The binder covers a patch of a bacterial 5'-nucleotidase made of two helices and the loops that follow them. One helix presents the target's F54, K58, L61, R62 and S65. The other presents N91, E94, H95 and Y96, then runs into a loop at G97, L98 and D99.

Target sequence: MQPDLKDYLVVGISSRALFDLEKENKIYEEKGLQEYCRYQIEHENEILKPGAGFQLVKALLRINSLVSSGRKIEVIIMSRNSADTSLRIFNSIEHYGLDITL

Starting binder, a nanobody: QVQLVESGGGSVQAGGSLRLSCAASGQTDNISVMGWFRQAPGKEREGVAALNTVLGIAYYADSVKGRFTVSLDNAKNTVYLQMNSLKPEDTALYYCAAQERGYRDAYNPSNYKYWGQGTQVTVSA

Predicted complex (target, then binder):
């Protein structure tokens, strides 16, 4: 059974907004996707620091904690490439215990 | 492996207070959510409260909001459940539980890998 659309608010966020990826984005822009991916694999266990949108996501997830019924905010990562779903991003989401759909 | 040890259960008159403790030990690095569940005789186990120990976000079942408070002592790796204004319907076996890696629905016991042995709370009229 699928939930009624009125029971959800869906908020999309990019990994670059969720986490501070300024350095990594420079690698992508200057050296391309292959070098970015290599960098992220090499640093996969280094937890990313909060980005500009992190506090908004935290506030949205706190709203979810106040609701015990089937109504809640669903936060998703808005991405169409594997660069936004790297293992490092996944590990960082798990570290913070973020209730986010990848 | 993670071990969870509850303490602080007991008997109290209605209106009284108890504080449950859950000490976590072992490989706790990957634990970011700890929860409290309870099971009364003849009933299904239900979520009572939970804490995202990294973000500090607390979750409470409607039946306990305003009466129960969950908190963390990082130095002791211990989560507490302060239970105030206790009612006879709070009588149950209380379990501490922890989710392995990441976050899933805090009230669903299927999302918790590690469980304590339980501590009995009895509230008399």
């Amino acid at each position: 059974m699928q939930p009624d659309l009125k029971d959800y608010l869906v908020v999309g966020i990019s990994s670059r907004a969720l986490f501070d990826l300024e350095k990594e984005n420079k690698i992508y822009e200057e050296k391309g996707l292959q070098e970015y991916c290599r960098y992220q694999i090499e640093h996969e266990n280094e937890i990313l620091k909060p980005g500009a949108g992190f506090q908004l996501v935290k506030a949205l997830l706190r709203i979810n904690s106040l609701v015990s019924s089937g109504r809640k905010i669903e936060v998703i990562i808005m991405s169409r490439n594997s660069a936004d779903t790297s293992l490092r991003i996944f590990n960082s989401i798990e570290h913070y215990g973020l209730d986010i759909t990848l | 492996q993670v071990q969870l040890v509850e303490s602080g259960g007991g008997s109290v008159q209605a209106g009284g207070s108890l504080r449950l403790s859950c000490a976590a030990s072992g490989q706790t690095d990957n634990i970011s959510v700890m929860g409290w569940f309870r099971q009364a005789p003849g009933k299904e186990r239900e979520g009572v409260a939970a804490l995202n120990t990294v973000l500090g976000i607390a979750y409470y079942a409607d039946s306990v909001k305003g009466r129960f408070t969950v908190s963390l002592d990082n130095a002791k790796n211990t989560v507490y459940l302060q239970m105030n204004s206790l009612k006879p319907e709070d009588t149950a076996l209380y379990y501490c539980a922890a989710q392995e890696r990441g976050y899933r629905d805090a009230y669903n016991p299927s999302n918790y890998k590690y469980w304590g042995q339980g501590t009995q709370v009895t509230v008399s009229a």

Residues are numbered sequentially along each chain, not by an antibody scheme. Of the nanobody's three binding loops, CDR2 reaches across both helices, while CDR3 lies against the target's E94, G97 and D99. All structures and binding effects here are computed, not measured. Each design mutates the baseline, meaning the best binder so far, and is compared with it.

## Design 1: I57E and R101K

Under I57E in CDR2 and R101K in CDR3, the predicted interface becomes far weaker. In the baseline, I57 rests against the target's L61 and R62, and R101 against its E94. The mutant cannot be placed reliably. Putting a charge beside a leucine may be costly, but the two mutations' effects cannot be separated.

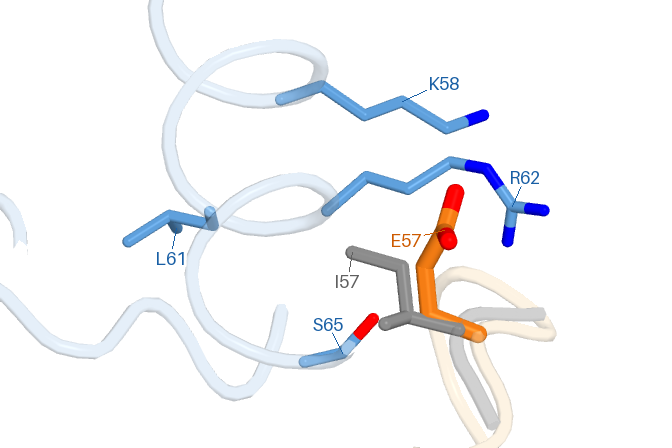
I57E laid onto the earlier pose, with the old side chain gray, the new one orange, and the target's K58, L61, R62 and S65 blue. Each close-up shows one of several predicted models, with close polar atoms joined by dashes; the text follows the consensus of the predictions, so the two can differ.

## Design 2: V54K

Assuming the binder acquires V54K in CDR2, the complex is expected to be more stable. Lysine leans on the target's Y96 as valine does, while the binder's neighboring L55 loses its contact with that ring. Lysine may suit this spot by laying its carbon chain against the ring and leaving its charge in water. V54K joins the baseline.

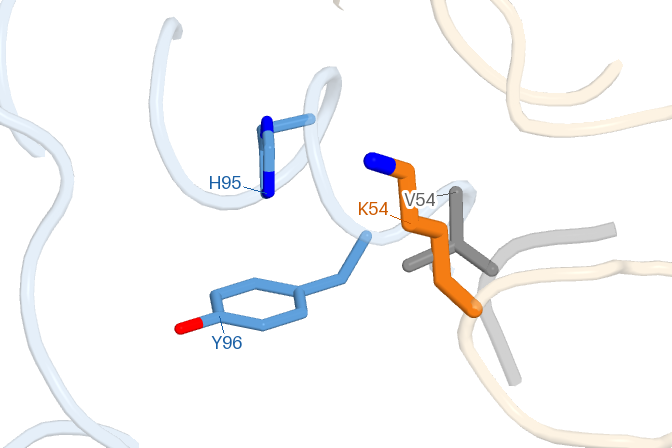
V54K beside the target's H95 and Y96.

## Design 3: A106P

A106P, in CDR3, improves predicted affinity. Neither residue keeps a steady contact with the target, and the binder's R101 loses a salt bridge to the target's E94, so the contacts do not explain the gain. Proline restricts the backbone and might steady the loop. A106P is carried forward alongside V54K.

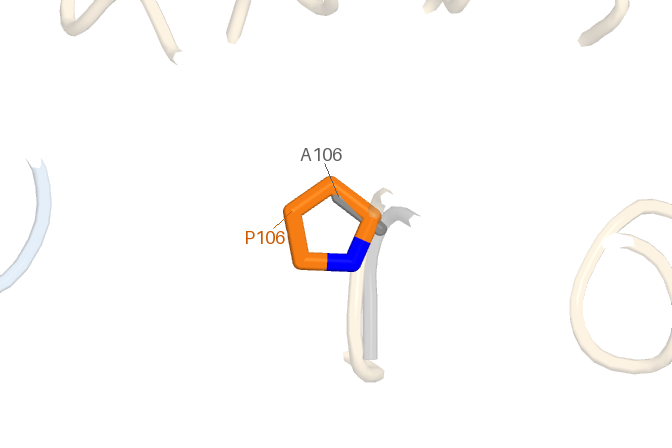
A106P, with no target residue close enough to be drawn.

## Design 4: R101Y

With R101Y, the modelled interface becomes much weaker. The baseline's arginine hydrogen-bonds to the backbone of the target's N91, whereas the tyrosine version finds no convincing binding position. A rigid, neutral ring is probably a poor substitute for a flexible, positive side chain near the target's acidic E94.

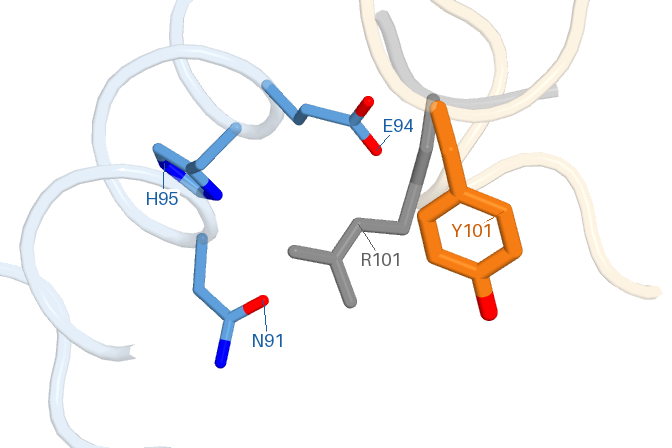
R101Y near the target's N91, E94 and H95.

## Design 5: K54L

If the binder takes on K54L, the predicted complex is far less stable. K54 now lies against the target's H95 and Y96, and with leucine the binder's placement becomes uncertain. Losing the polar tip may matter, as may leucine's branched shape.

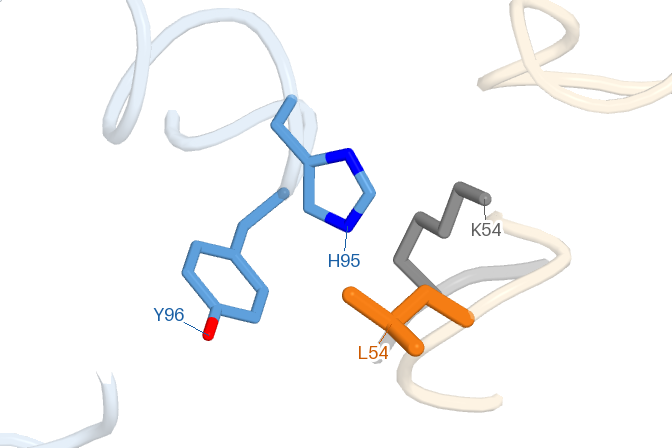
K54L laid onto the earlier pose, beside the target's H95 and Y96.

## Design 6: L55I

L55I, in CDR2, leaves computed affinity about as it is. Leucine nestles against the target's F54 and L98, and its backbone hydrogen-bonds to the target's K58. Isoleucine keeps all of this and also presses against K58 and Y96. This largely hydrophobic spot seems to accept either shape, with no clear benefit from the extra contacts. The baseline keeps L55.

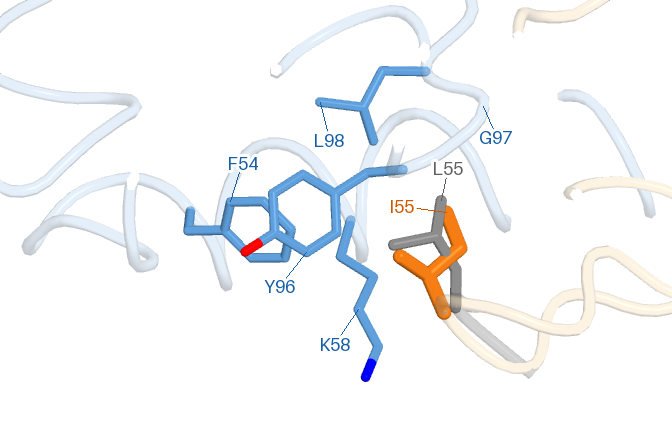
L55I among the target's F54, K58, Y96, G97 and L98.

## Design 7: Y103R

Under Y103R in CDR3, the interface is predicted to weaken. Tyrosine lies over the target's G97 and D99. Arginine instead touches I93, E94, G97 and L98 and hydrogen-bonds to the backbone of the target's I100. The binder's L55 regains contact with the target's Y96, but its G102 loses a backbone-to-backbone hydrogen bond with the target's E94. The new contacts apparently fail to make up for losing that bond and the ring.

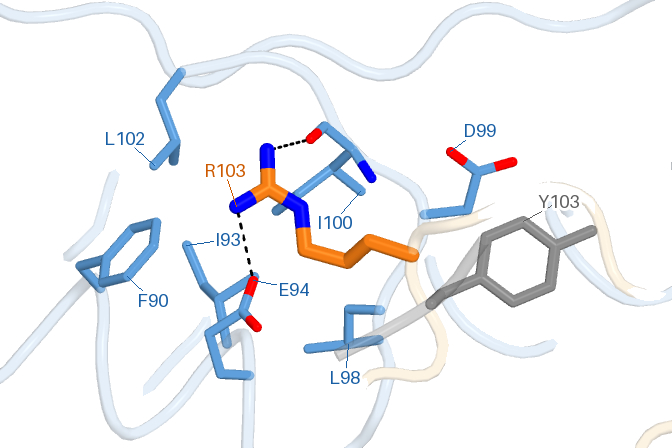
Y103R with target residues including I93, E94, L98, D99 and I100.

## Design 8: S32L and R101K

Assuming the binder gains S32L in CDR1 and R101K, the modelled complex is less stable. Serine only grazes the target's E94, H95 and G97, while leucine settles against Y96 and G97. The binder's L55 also picks up Y96. At position 101, however, lysine gives up arginine's bond to the target's N91 backbone and just brushes E94. That loss could outweigh the added packing, though either mutation may be responsible.

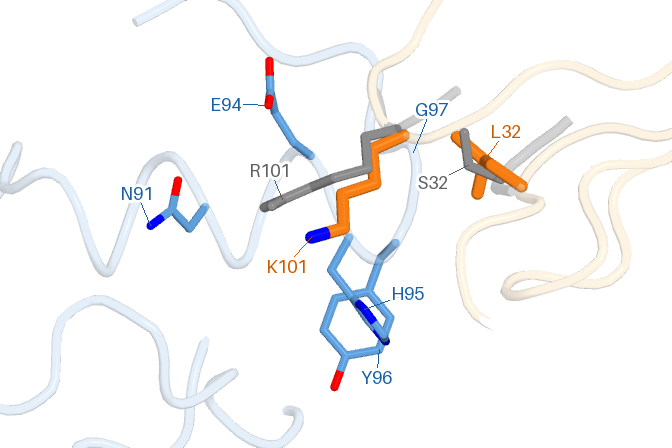
S32L and R101K near the target's N91, E94, H95, Y96 and G97.

## Design 9: G102P

G102P, in CDR3, sharply weakens predicted affinity. Glycine's backbone hydrogen-bonds to the backbone of the target's E94, and the proline variant yields no dependable bound structure. Proline lacks a backbone NH and cannot adopt many of glycine's conformations, so it plausibly disrupts this close approach.

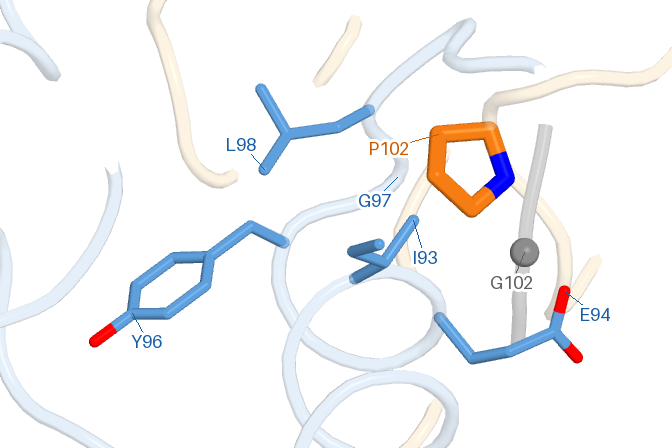
G102P laid onto the earlier pose, near the target's I93, E94, Y96, G97 and L98.

## Design 10: K54H

With K54H, the computed interface is neither clearly stronger nor weaker. Histidine preserves lysine's contacts with the target's H95 and Y96 and adds a hydrogen bond to the H95 backbone. The binder's S32 also bonds to that backbone, and its R101 gains a bond to the target's N91. Histidine looks like a workable polar alternative, but more hydrogen bonds do not automatically make a better design. K54 stays.

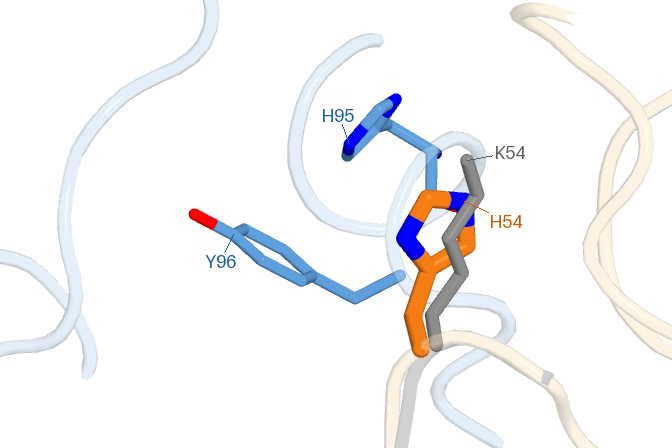
K54H beside the target's H95 and Y96.

## Design 11: G102L and Y103N

If the binder acquires G102L and Y103N, the complex is expected to be far less stable. Position 102 trades its backbone bond with the target's E94 for leucine contacts with G97, L98 and D99. Asparagine scarcely reaches D99, where tyrosine covers both G97 and D99. The binder's L55 adds packing against the target's K58. Leucine may be displacing the loop, but the lost ring could matter too.

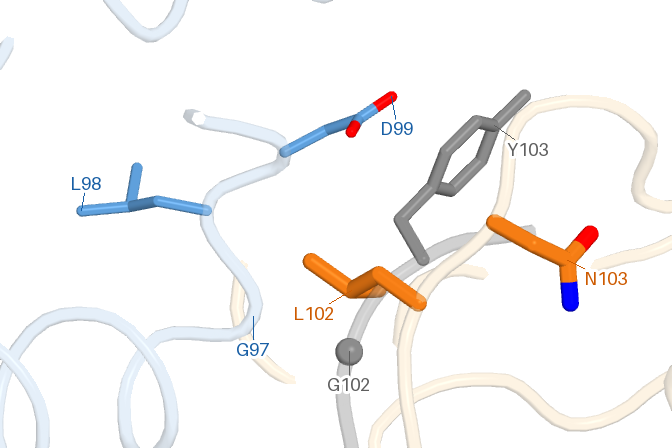
G102L and Y103N, with the old binder laid onto the new pose, near the target's G97, L98 and D99.

## Design 12: K54V and R101H

Together, K54V and R101H greatly reduce predicted affinity. The baseline residues engage the target's H95 and Y96 and its N91 backbone, respectively, and the mutant's position is too uncertain to assign contacts. Valine undoes the earlier gain at position 54, while histidine is shorter than arginine and mostly uncharged. Both may contribute.

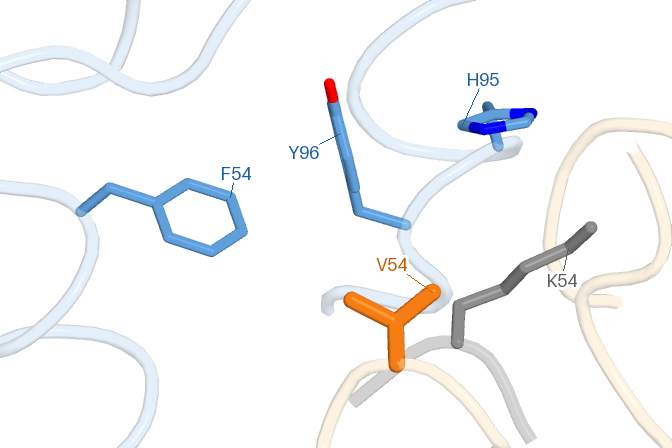
K54V near the target's F54, H95 and Y96.

## Design 13: R101K and Y103R

Under R101K and Y103R, the modelled interface becomes weaker. Lysine rests on the target's E94 instead of bonding to its N91 backbone. The new arginine loses tyrosine's contact with the target's G97, touches L98 and D99, and bonds to the I100 backbone. Y103R is already unfavorable alone, so this shows only that lysine does not rescue it.

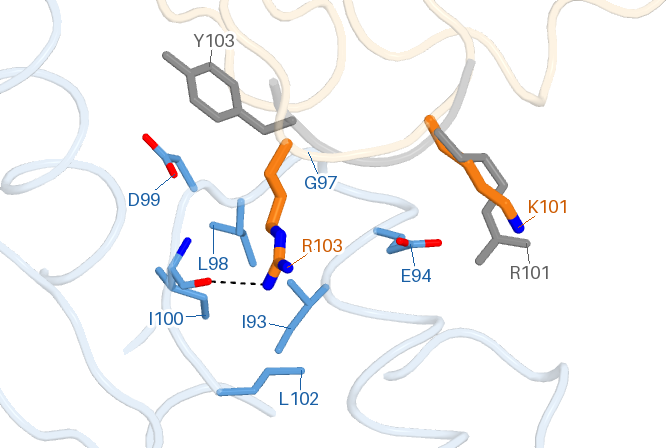
Y103R and R101K with target residues including E94, G97, L98, D99 and I100.

## Design 14: I57Q

Assuming the binder carries I57Q, the predicted complex is much less stable. Isoleucine sits against the target's L61 and R62, and with glutamine no trustworthy arrangement emerges. Because glutamine is neutral, the likely problem is the loss of hydrophobic packing, which would also fit the earlier design containing I57E.

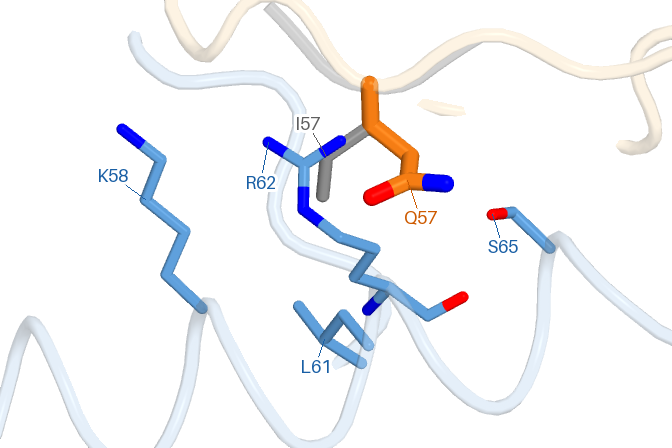
I57Q laid onto the earlier pose, beside the target's K58, L61, R62 and S65.

## Design 15: K54R

K54R severely weakens computed affinity. Lysine fits against the target's H95 and Y96, but the arginine variant cannot be positioned with confidence. Positive charge alone is evidently not enough. Since histidine is tolerated and leucine is not, the site may select for both polarity and shape, with arginine's long reach and broad tip fitting poorly.

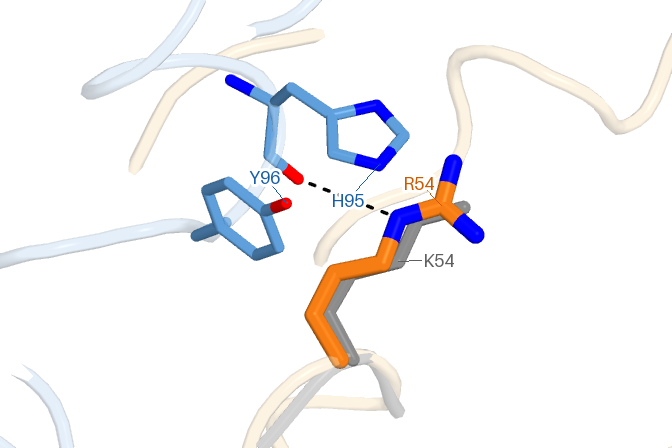
K54R beside the target's H95 and Y96.

## Design 16: Y103H

With Y103H, the interface is expected to become weaker. Histidine meets the target's G97 and D99 just as tyrosine does, so the contacts offer no explanation. Tyrosine's larger ring may simply cover the exposed backbone around that glycine better.

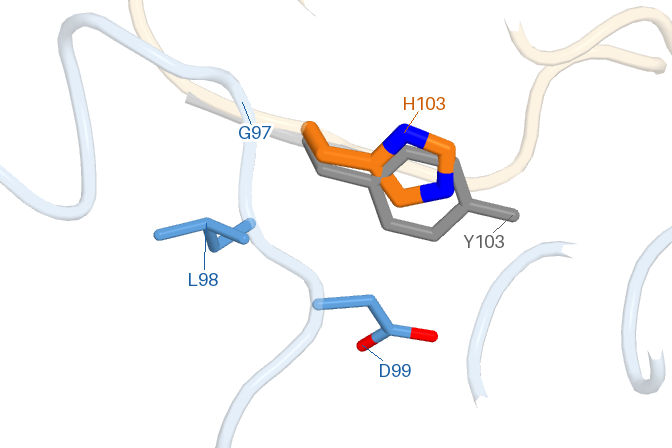
Y103H near the target's G97, L98 and D99.

## Design 17: S32A and A58P

If the binder acquires S32A in CDR1 and A58P in CDR2, the predicted complex is more stable. Position 32 still only skims the target, now at H95, Y96 and G97 rather than E94, H95 and G97. Proline keeps alanine's backbone hydrogen bond to the target's S65. Elsewhere, the binder's R101 gains a hydrogen bond to the target's N91 and a salt bridge with E94. Proline may stiffen CDR2, and alanine may let nearby loops settle, but neither is tested alone. Both enter the baseline.

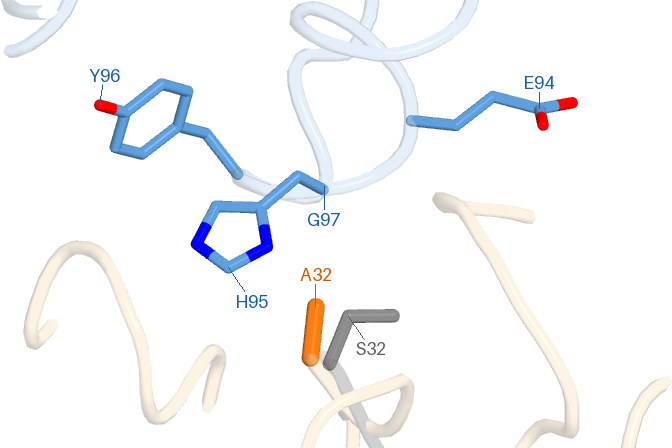
S32A near the target's E94, H95, Y96 and G97.

## What this target wants

Design 17 is the best overall. It carries S32A, V54K, A58P and A106P, has a confidently modelled interface, and is predicted to bind far better than the starting nanobody.

Final sequence: QVQLVESGGGSVQAGGSLRLSCAASGQTDNIAVMGWFRQAPGKEREGVAALNTKLGIPYYADSVKGRFTVSLDNAKNTVYLQMNSLKPEDTALYYCAAQERGYRDPYNPSNYKYWGQGTQVTVSA

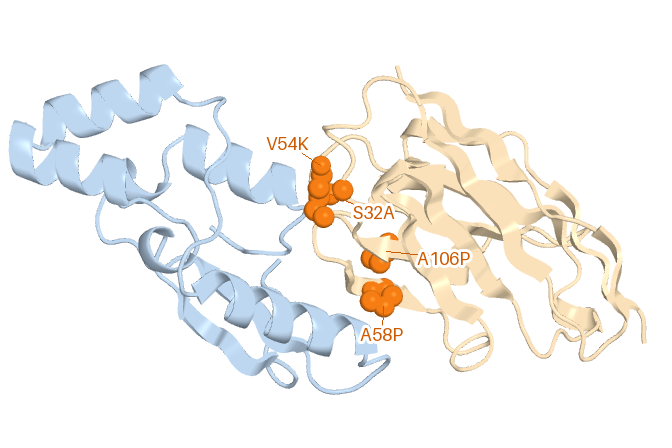
The whole final complex, with the target pale blue, the binder pale orange, and side chains that differ from the start as orange spheres.

In CDR2, the predictions favor hydrophobic side chains at binder positions 55 and 57: leucine or isoleucine against the target's F54 and L98, and isoleucine against its L61 and R62. Binder position 54 does best with lysine or histidine beside the target's H95 and Y96. Around these, the binder's N52 bonds to the target's backbone at Y96 and G97, the backbones of its G56 and P58 bond to the target's R62 and S65, and its Y59 rests on that serine.

In CDR3, they favor arginine at 101 for the target's N91 and E94, glycine at 102 for the backbone bond to E94, and tyrosine at 103 over the target's G97 and D99. Proline at binder position 106 is favored without steady target contact, and A32 and P58 are favored as a pair.

The predictions argue against a polar residue at binder position 57, valine, leucine or arginine at 54, tyrosine at 101, proline at 102, and arginine or histidine at 103. Every design that replaces R101, G102 or Y103 fares worse, even when it adds contacts, so that stretch is best left intact.